Client: The target is a DUF1330 domain-containing protein from Streptomyces: MAVTYLMLARLPEGGLDAFDAYEGAVLPLLAEYGGHLERRLRTLDDQVEAHLITFPTSEDLAAYRADPRRSAAAPLLESSGAAVELLAVRDV

The starting minibinder is: NKEKREKKNKKVLIEVADTIIEQLKEYKKKGKAEEVLDAFAAIFLIALKSLKVSKETKRELIEDFKEFLSAEGLEISKEMREEYKKLLQ

Predicted complex (target, then binder):
Amino acid sequence: MAVTYLMLARLPEGGLDAFDAYEGAVLPLLAEYGGHLERRLRTLDDQVEAHLITFPTSEDLAAYRADPRRSAAAPLLESSGAAVELLAVRDV
Amino acid sequence: NKEKREKKNKKVLIEVADTIIEQLKEYKKKGKAEEVLDAFAAIFLIALKSLKVSKETKRELIEDFKEFLSAEGLEISKEMREEYKKLLQ
Repeated sequence: MAVTYLMLARLPEGGLDAFDAYEGAVLPLLAEYGGHLERRLRTLDDQVEAHLITFPTSEDLAAYRADPRRSAAAPLLESSGAAVELLAVRDV
Repeated sequence: NKEKREKKNKKVLIEVADTIIEQLKEYKKKGKAEEVLDAFAAIFLIALKSLKVSKETKRELIEDFKEFLSAEGLEISKEMREEYKKLLQ
């Protein structure tokens, strides 16, 4: 059974360039773990970004999060100052 | 200001490069460095394209990365080398 996650990132002023660099580096990796970015949305004021992401299993998400390429990109996320939440979700 | 922003950005780029270097050393111990090298080089390239620093700083950081690769006997693909050259044009 596929699993669905909602990622929410709050972006402080000045963090967008580094955040976009981070997303450019890590989002392409999703497919290697069977992951899909179903929606990518940013509020009109650029303060919040949301991703709707699916994986075949929760273990695939865990493997994606442990990928060393994400570790290499981590300074970009840290520099962006983004506050990130990951929520497991379902359709209602 | 510009000087403070570029100093911060340079620090971030150095941290990305250092993390990549650490990962490549670990993969080399496993005999797998060549397999993953271009993927890590692409991450560094994205960071260099995205963060505002002077072209002189980009050249410096790229040269440091190339010296590491050479010292470890590693060579990124011809295609990746061309992408790095385009960045400095």

Where do they meet?

Consultant: The binder's first two helices and a loop cover a helical, alanine-rich site, formed by target residues between Asp17 and Ala25 and between Pro68 and Ser79. All structures and binding effects here are computed, not measured. Every mutation is in the binder, and each mutant is built on and compared with the best design so far, the current lead.

Client: What does Glu67Lys do?

Consultant: Glu67, in helix 3, has no lasting contact with the target. The mutation is predicted to be harmless, with no real gain. Lysine makes no lasting contact either, which probably explains why reversing the charge matters so little. The starting design remains the lead.

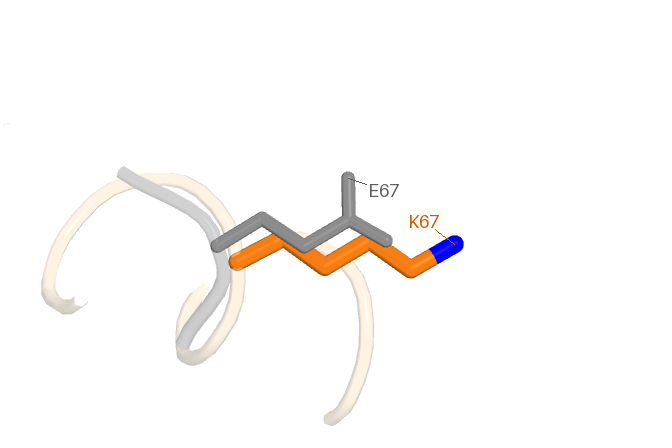
Glu67Lys has no target residue near enough to draw; close-ups show old side chains in gray, new ones in orange and target residues in blue. These views use one predicted model apiece and draw its polar contacts as dashes; a bond that most other predictions lack is treated as absent in the text.

Client: And Val12Arg, in helix 1?

Consultant: Val12 rests against the target's Leu76 and Ser79. Replacing it is predicted to be very harmful, and no reliable bound arrangement emerges. A long, charged side chain probably fits poorly against that leucine.

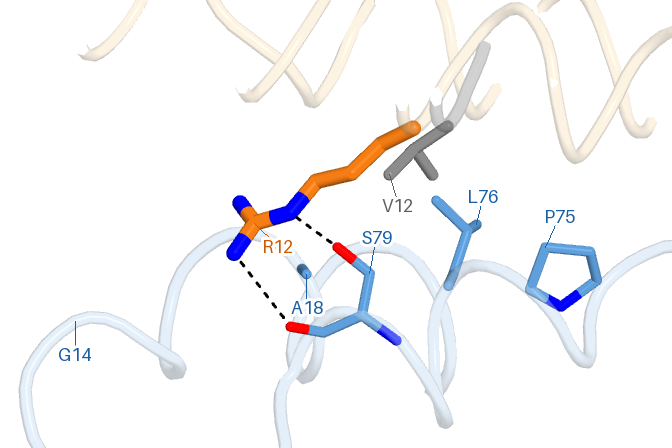
Val12Arg, with target residues including Pro75, Leu76 and Ser79.

Client: What about Glu15Ile/Thr19Ile/Leu51Lys?

Consultant: In helix 1, Glu15 meets target Pro75 and Thr19 meets target Ala72. Leu51, in the loop, lies against target Asp17, Ala18 and Leu76. The combination is predicted to be strongly harmful, leaving the binder's placement uncertain. Lysine may disrupt the loop's nonpolar contact, though its effect isn't isolated.

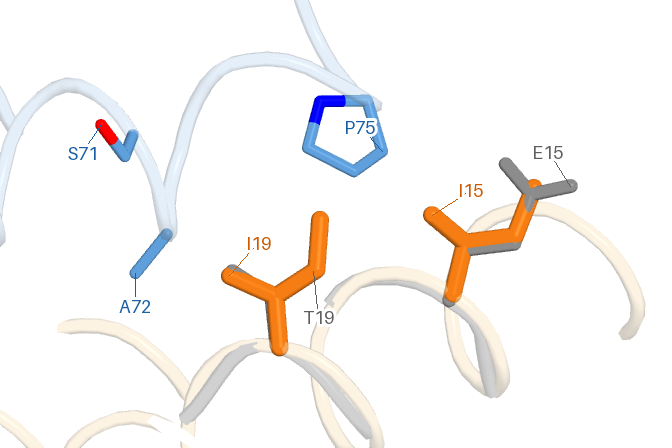
Thr19Ile and Glu15Ile, overlaid on the earlier pose, with target Ser71, Ala72 and Pro75.

Client: How does Leu51Asn fare alone?

Consultant: This removes the same leucine from target Asp17, Ala18 and Leu76, and is predicted to be harmful. The binder has no convincing placement. Leucine spans both stretches of the site, which a polar asparagine probably does less well.

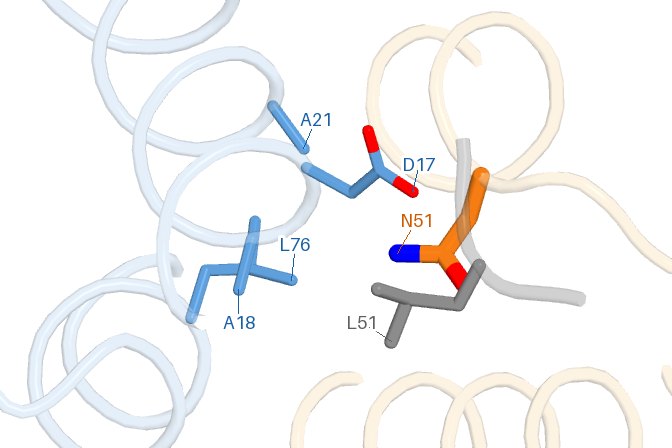
Leu51Asn beside target Asp17, Ala18, Ala21 and Leu76.

Client: And Phe40Ile/Ser50Gly/Leu51His?

Consultant: Besides the loop leucine, this changes two helix 2 residues: Phe40, which covers target Pro68, Arg69 and Ala72, and Ser50, which touches target Ala21. The prediction is that it is very harmful, with no dependable complex. Glycine may loosen the helix while the other mutations weaken nonpolar packing.

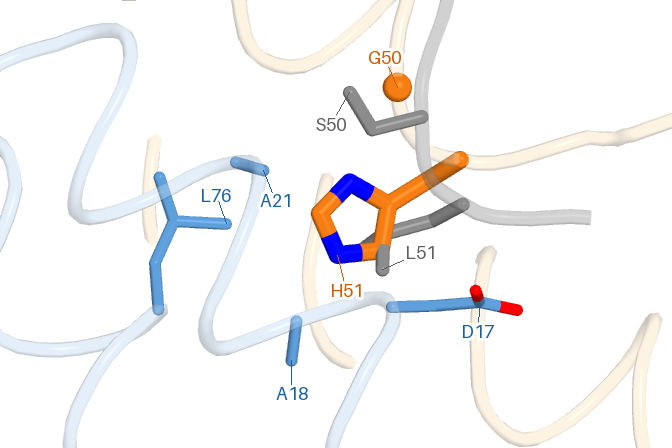
Leu51His and Ser50Gly with target Asp17, Ala18, Ala21 and Leu76.

Client: What happens with Gln23Ile/Ile43Val/Phe44Leu?

Consultant: Gln23, in helix 1, grazes target Pro68 and Ser71. In helix 2, Ile43 contacts target Ala25, Arg69, Ala72 and Ala73, while Phe44 has no persistent target partner. This set is predicted to be helpful and becomes the current lead. Ile23 now meets target Ala72, as does the binder's unchanged Ile20. Val43 keeps the old contacts except Ala25, and Leu44 stays off the target. The helices may settle better around Ala72, but no single mutation can take the credit.

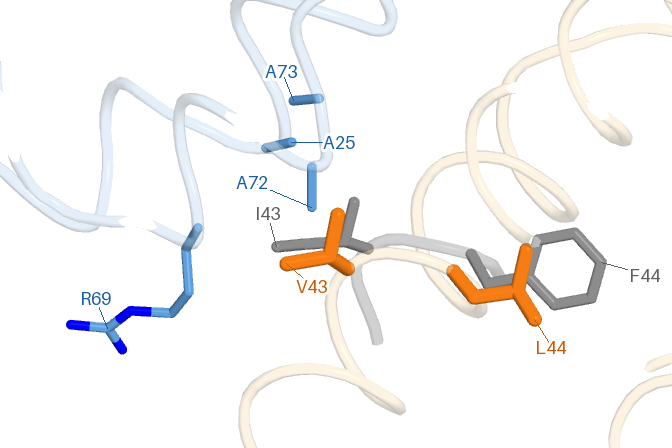
Ile43Val and Phe44Leu with target Ala25, Arg69, Ala72 and Ala73.

Client: On that lead, what of Arg5Met/Glu15Asn/Leu51Arg?

Consultant: Arg5, in helix 1, brushes target Asp17, Glu15 sits on target Pro75, and Leu51 now contacts target Asp17, Ala21 and Leu76. Together the mutations are predicted to be highly harmful. No clear binding mode remains, consistent with a need for nonpolar packing at binder position 51, despite the nearby aspartate.

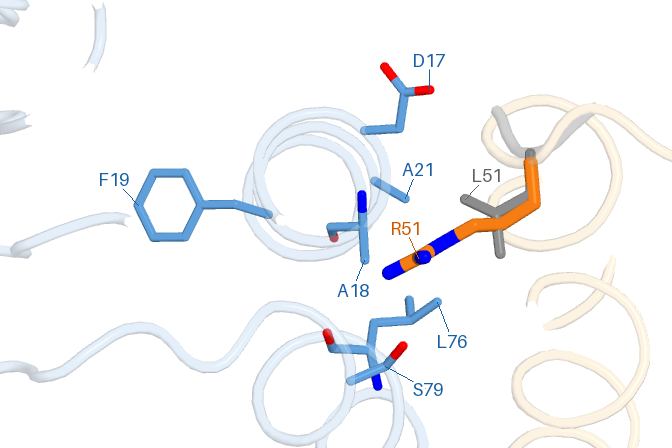
Leu51Arg, overlaid on the earlier pose, with target residues including Asp17, Ala21 and Leu76.

Client: And Lys8Glu/Glu15Lys/Tyr27Arg, all in helix 1?

Consultant: Lys8 skims target Gly14 and Ser79, Glu15 leans on target Pro75, and Tyr27 just reaches target Pro68. This is predicted to be very harmful. Lys15 still meets Pro75, but Glu8 and Arg27 hold no contact. Such light losses hardly explain the size of the effect; the rearranged charges may contribute.

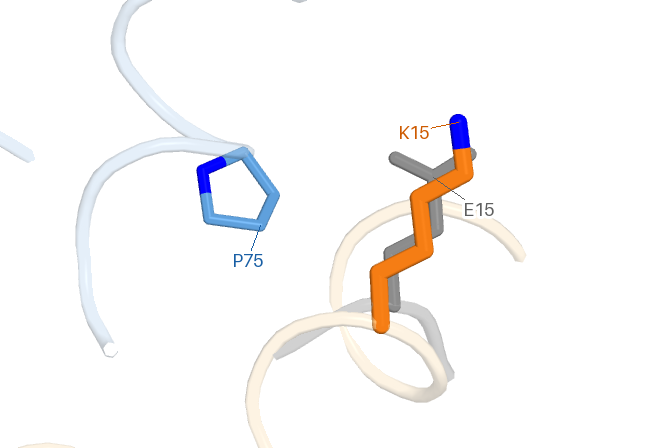
Glu15Lys beside target Pro75.

Client: How about Val12Ile/Val16Met/Ala39Trp?

Consultant: Both helix 1 valines contact target Pro75 and Leu76, with Val12 also reaching Ser79. Ala39, in helix 2, lightly touches target Arg69. Enlarging all three is predicted to be severely harmful. Met16 keeps its partners and Trp39 lies against Arg69, but Ile12 retains only Ser79, and binder Thr19 loses target Ala72. The added bulk may push helix 1 out of position.

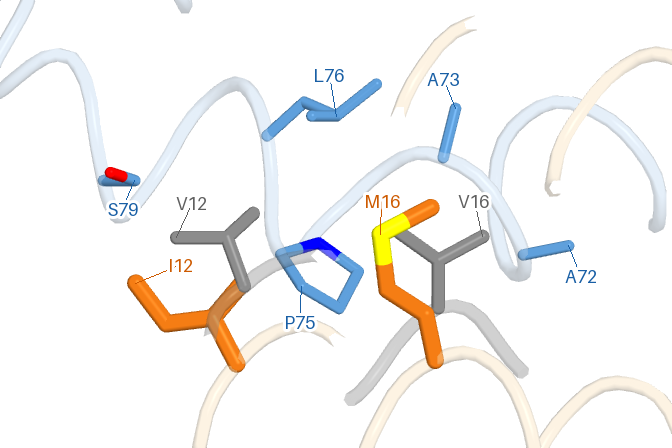
Val12Ile and Val16Met with target Ala72, Ala73, Pro75, Leu76 and Ser79.

Client: What does Lys8Leu/Ser50Leu/Leu51Val give?

Consultant: Lys8 grazes target Gly14 and Ser79, Ser50 meets target Ala21, and Leu51 spans target Asp17, Ala21 and Leu76. A strongly harmful effect is predicted. Leu8 makes no stable contact, Leu50 keeps Ala21, and Val51 scarcely reaches Ala21 and Leu76. Binder Lys52 gains a salt bridge to target Asp17, apparently without making up for the losses. Valine may be too short here.

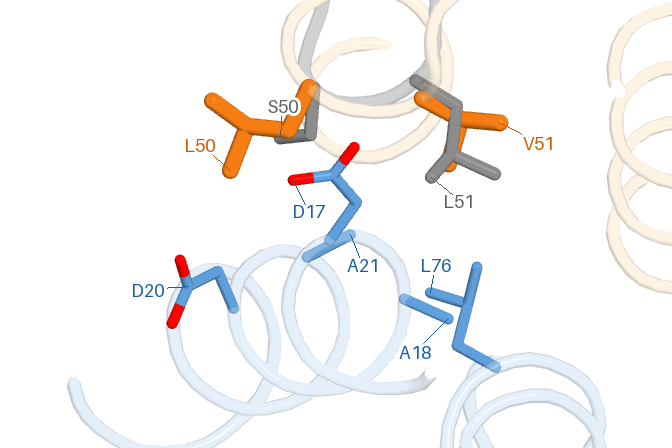
Leu51Val and Ser50Leu with target Asp17, Ala18, Asp20, Ala21 and Leu76.

Client: And Ile20Arg/Ala39Leu/Leu51Asn?

Consultant: Ile20, in helix 1, rests on target Ala72, Ala39 brushes target Arg69, and Leu51 supplies the same loop contacts. These mutations are predicted to be very harmful, with no trustworthy placement. Leu51Asn is already unfavorable in the starting design, and arginine may add the cost of burying a charge.

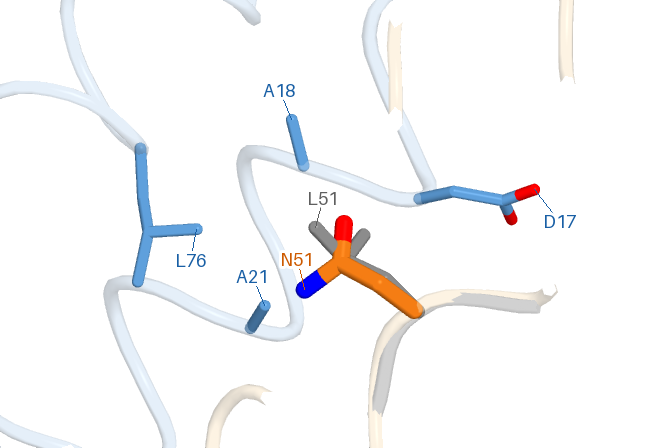
Leu51Asn, overlaid on the earlier pose, with target Asp17, Ala18, Ala21 and Leu76.

Client: What about Thr19Ile/Ala39Arg/Ile46Leu?

Consultant: Thr19 contacts target Ala72, Ala39 borders target Arg69, and Ile46, in helix 2, covers target Gly24 and Ala25. The set is predicted to be highly harmful, and the complex is poorly defined. Arg39 could repel Arg69, although either of the other mutations might also spoil the fit.

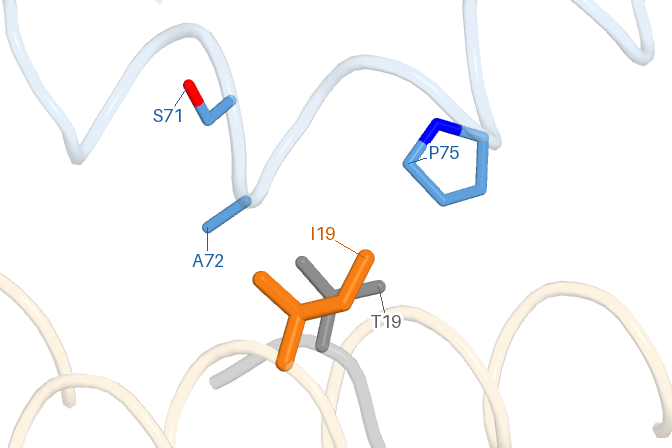
Thr19Ile with target Ser71, Ala72 and Pro75.

Client: And Val12Gln/Ile20Leu/Phe40Gln?

Consultant: Val12 contacts target Pro75, Leu76 and Ser79; Ile20 and Phe40 share target Ala72, with Phe40 also covering Pro68 and Arg69. The predicted effect is very harmful. The binder finds no settled position, plausibly because two nonpolar contact residues become polar.

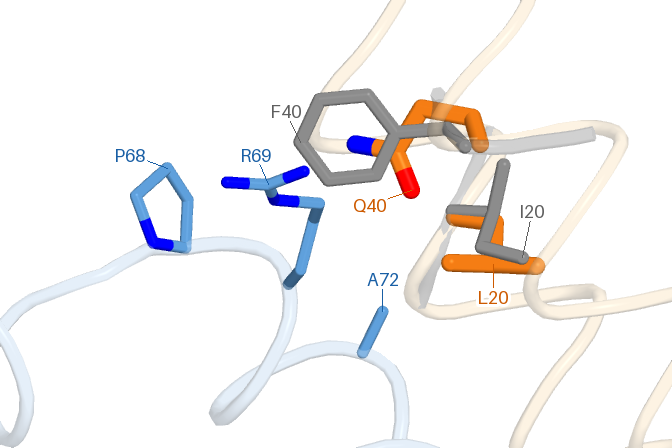
Phe40Gln and Ile20Leu, overlaid on the earlier pose, with target Pro68, Arg69 and Ala72.

Client: What does Glu15Phe do by itself?

Consultant: Glu15 lies against target Pro75. Phenylalanine there is predicted to be severely harmful, and leaves no reliable contacts to interpret. Perhaps this spot suits a flexible side chain with a water-exposed tip better than a rigid ring.

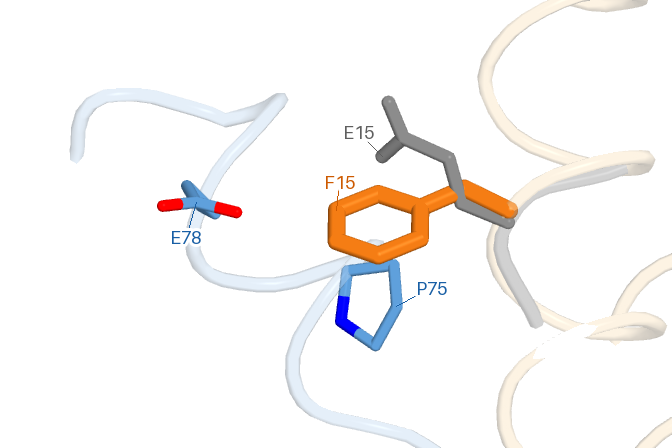
Glu15Phe with target Pro75 and Glu78.

Client: And Ser50His?

Consultant: Ser50, at the end of helix 2, touches target Ala21. This mutation is predicted to be very helpful, and it joins the current lead. His50 keeps Ala21 and also reaches target Asp20. Its ring probably covers more surface while remaining polar enough to sit beside an aspartate.

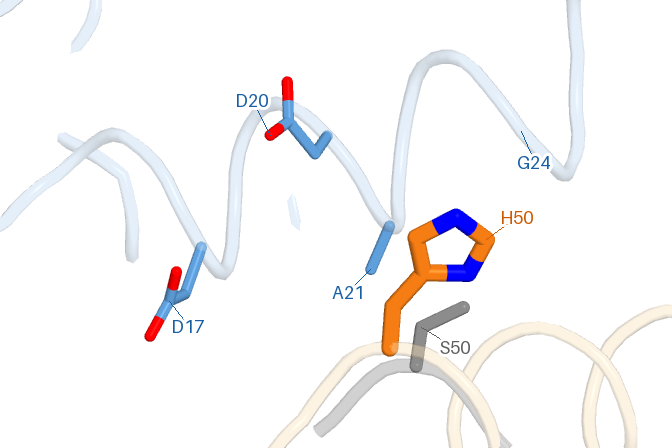
Ser50His with target Asp17, Asp20, Ala21 and Gly24.

Client: What comes of Thr19Asn/Ile21Val/Ala39Asp?

Consultant: Thr19 rests on target Ala72, Ile21 in helix 1 has no regular target contact, and Ala39 only skims target Arg69. The trio is predicted to be helpful, and all three are carried forward. Asn19 keeps the packing and adds hydrogen bonds to the backbone of target Ser71 and Ala72. Asp39 lies against Arg69 and forms a salt bridge with it, while Val21 stays out of the interface. The new polar pairings probably explain the gain, though neither is tested alone.

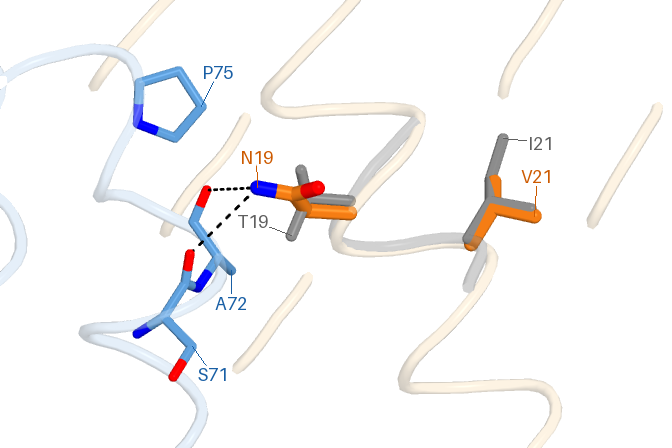
Thr19Asn and Ile21Val with target Ser71, Ala72 and Pro75.

Client: How does Glu15Phe/Ala47Tyr/Leu51Trp compare?

Consultant: Glu15 meets target Pro75, Ala47 in helix 2 meets target Leu76, and Leu51 contacts target Asp17, Ala18 and Leu76. This is predicted to be very harmful, with no credible bound arrangement. The rings may crowd Leu76, but Glu15Phe alone could account for the result.

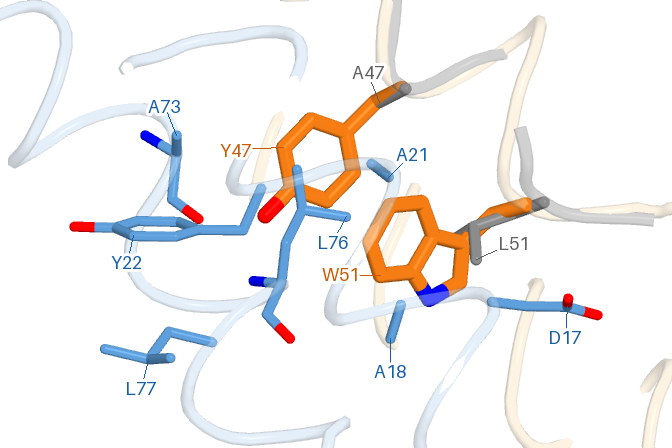
Ala47Tyr and Leu51Trp, overlaid on the earlier pose, with target residues including Asp17, Ala18, Ala21 and Leu76.

Client: And Phe40Asn?

Consultant: Phe40 covers target Pro68, Arg69 and Ala72. Losing it is predicted to be strongly harmful. Asn40 only grazes Arg69, binder Asn19 loses its hydrogen bond to target Ser71, and binder Leu51 loses target Asp17. Those wider changes suggest that the ring helps seat the whole binder.

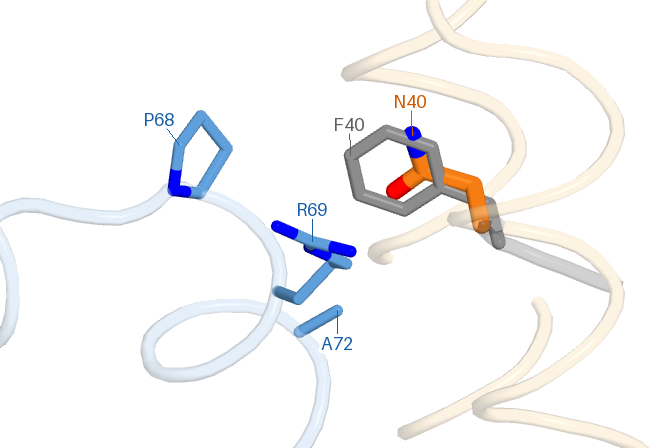
Phe40Asn with target Pro68, Arg69 and Ala72.

Client: Which design comes out best overall?

Consultant: The one carrying Thr19Asn/Ile21Val/Gln23Ile/Ala39Asp/Ile43Val/Phe44Leu/Ser50His, which is predicted to be far better than the start: NKEKREKKNKKVLIEVADNIVEILKEYKKKGKAEEVLDDFAAVLLIALKHLKVSKETKRELIEDFKEFLSAEGLEISKEMREEYKKLLQ

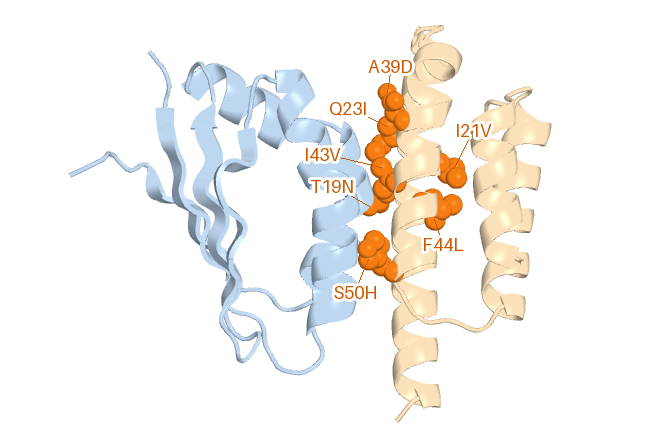
The whole final complex, with the target pale blue, the binder pale orange and side chains that differ from the start as orange spheres.

Client: So what does this target want from a binder?

Consultant: The predictions favor a closely fitted nonpolar core. The binder's Val12, Val16, Ala47 and Leu51 surround target Leu76; its Ile23, Phe40 and Val43 cover the target from Pro68 to Ala73; and its Ile46 lies over target Gly24 and Ala25. Single mutations give the clearest support for keeping Val12, Phe40 and Leu51.

Around that core, they favor polar side chains with specific partners. The strongest case is His50 beside target Asp20 and Ala21. Asn19 at the target's Ser71 and Ala72 backbone and Asp39 opposite its Arg69 are supported as part of a group. In the final model, binder Lys8 also hydrogen-bonds to the backbone of target Ser79, and Glu15 stays on target Pro75.

They disfavor charged or polar replacements at binder positions 12, 40 and 51, and phenylalanine at 15. Extra bulk around target Leu76 and a positive charge facing target Arg69 also look unfavorable, though that evidence comes mostly from combined mutations.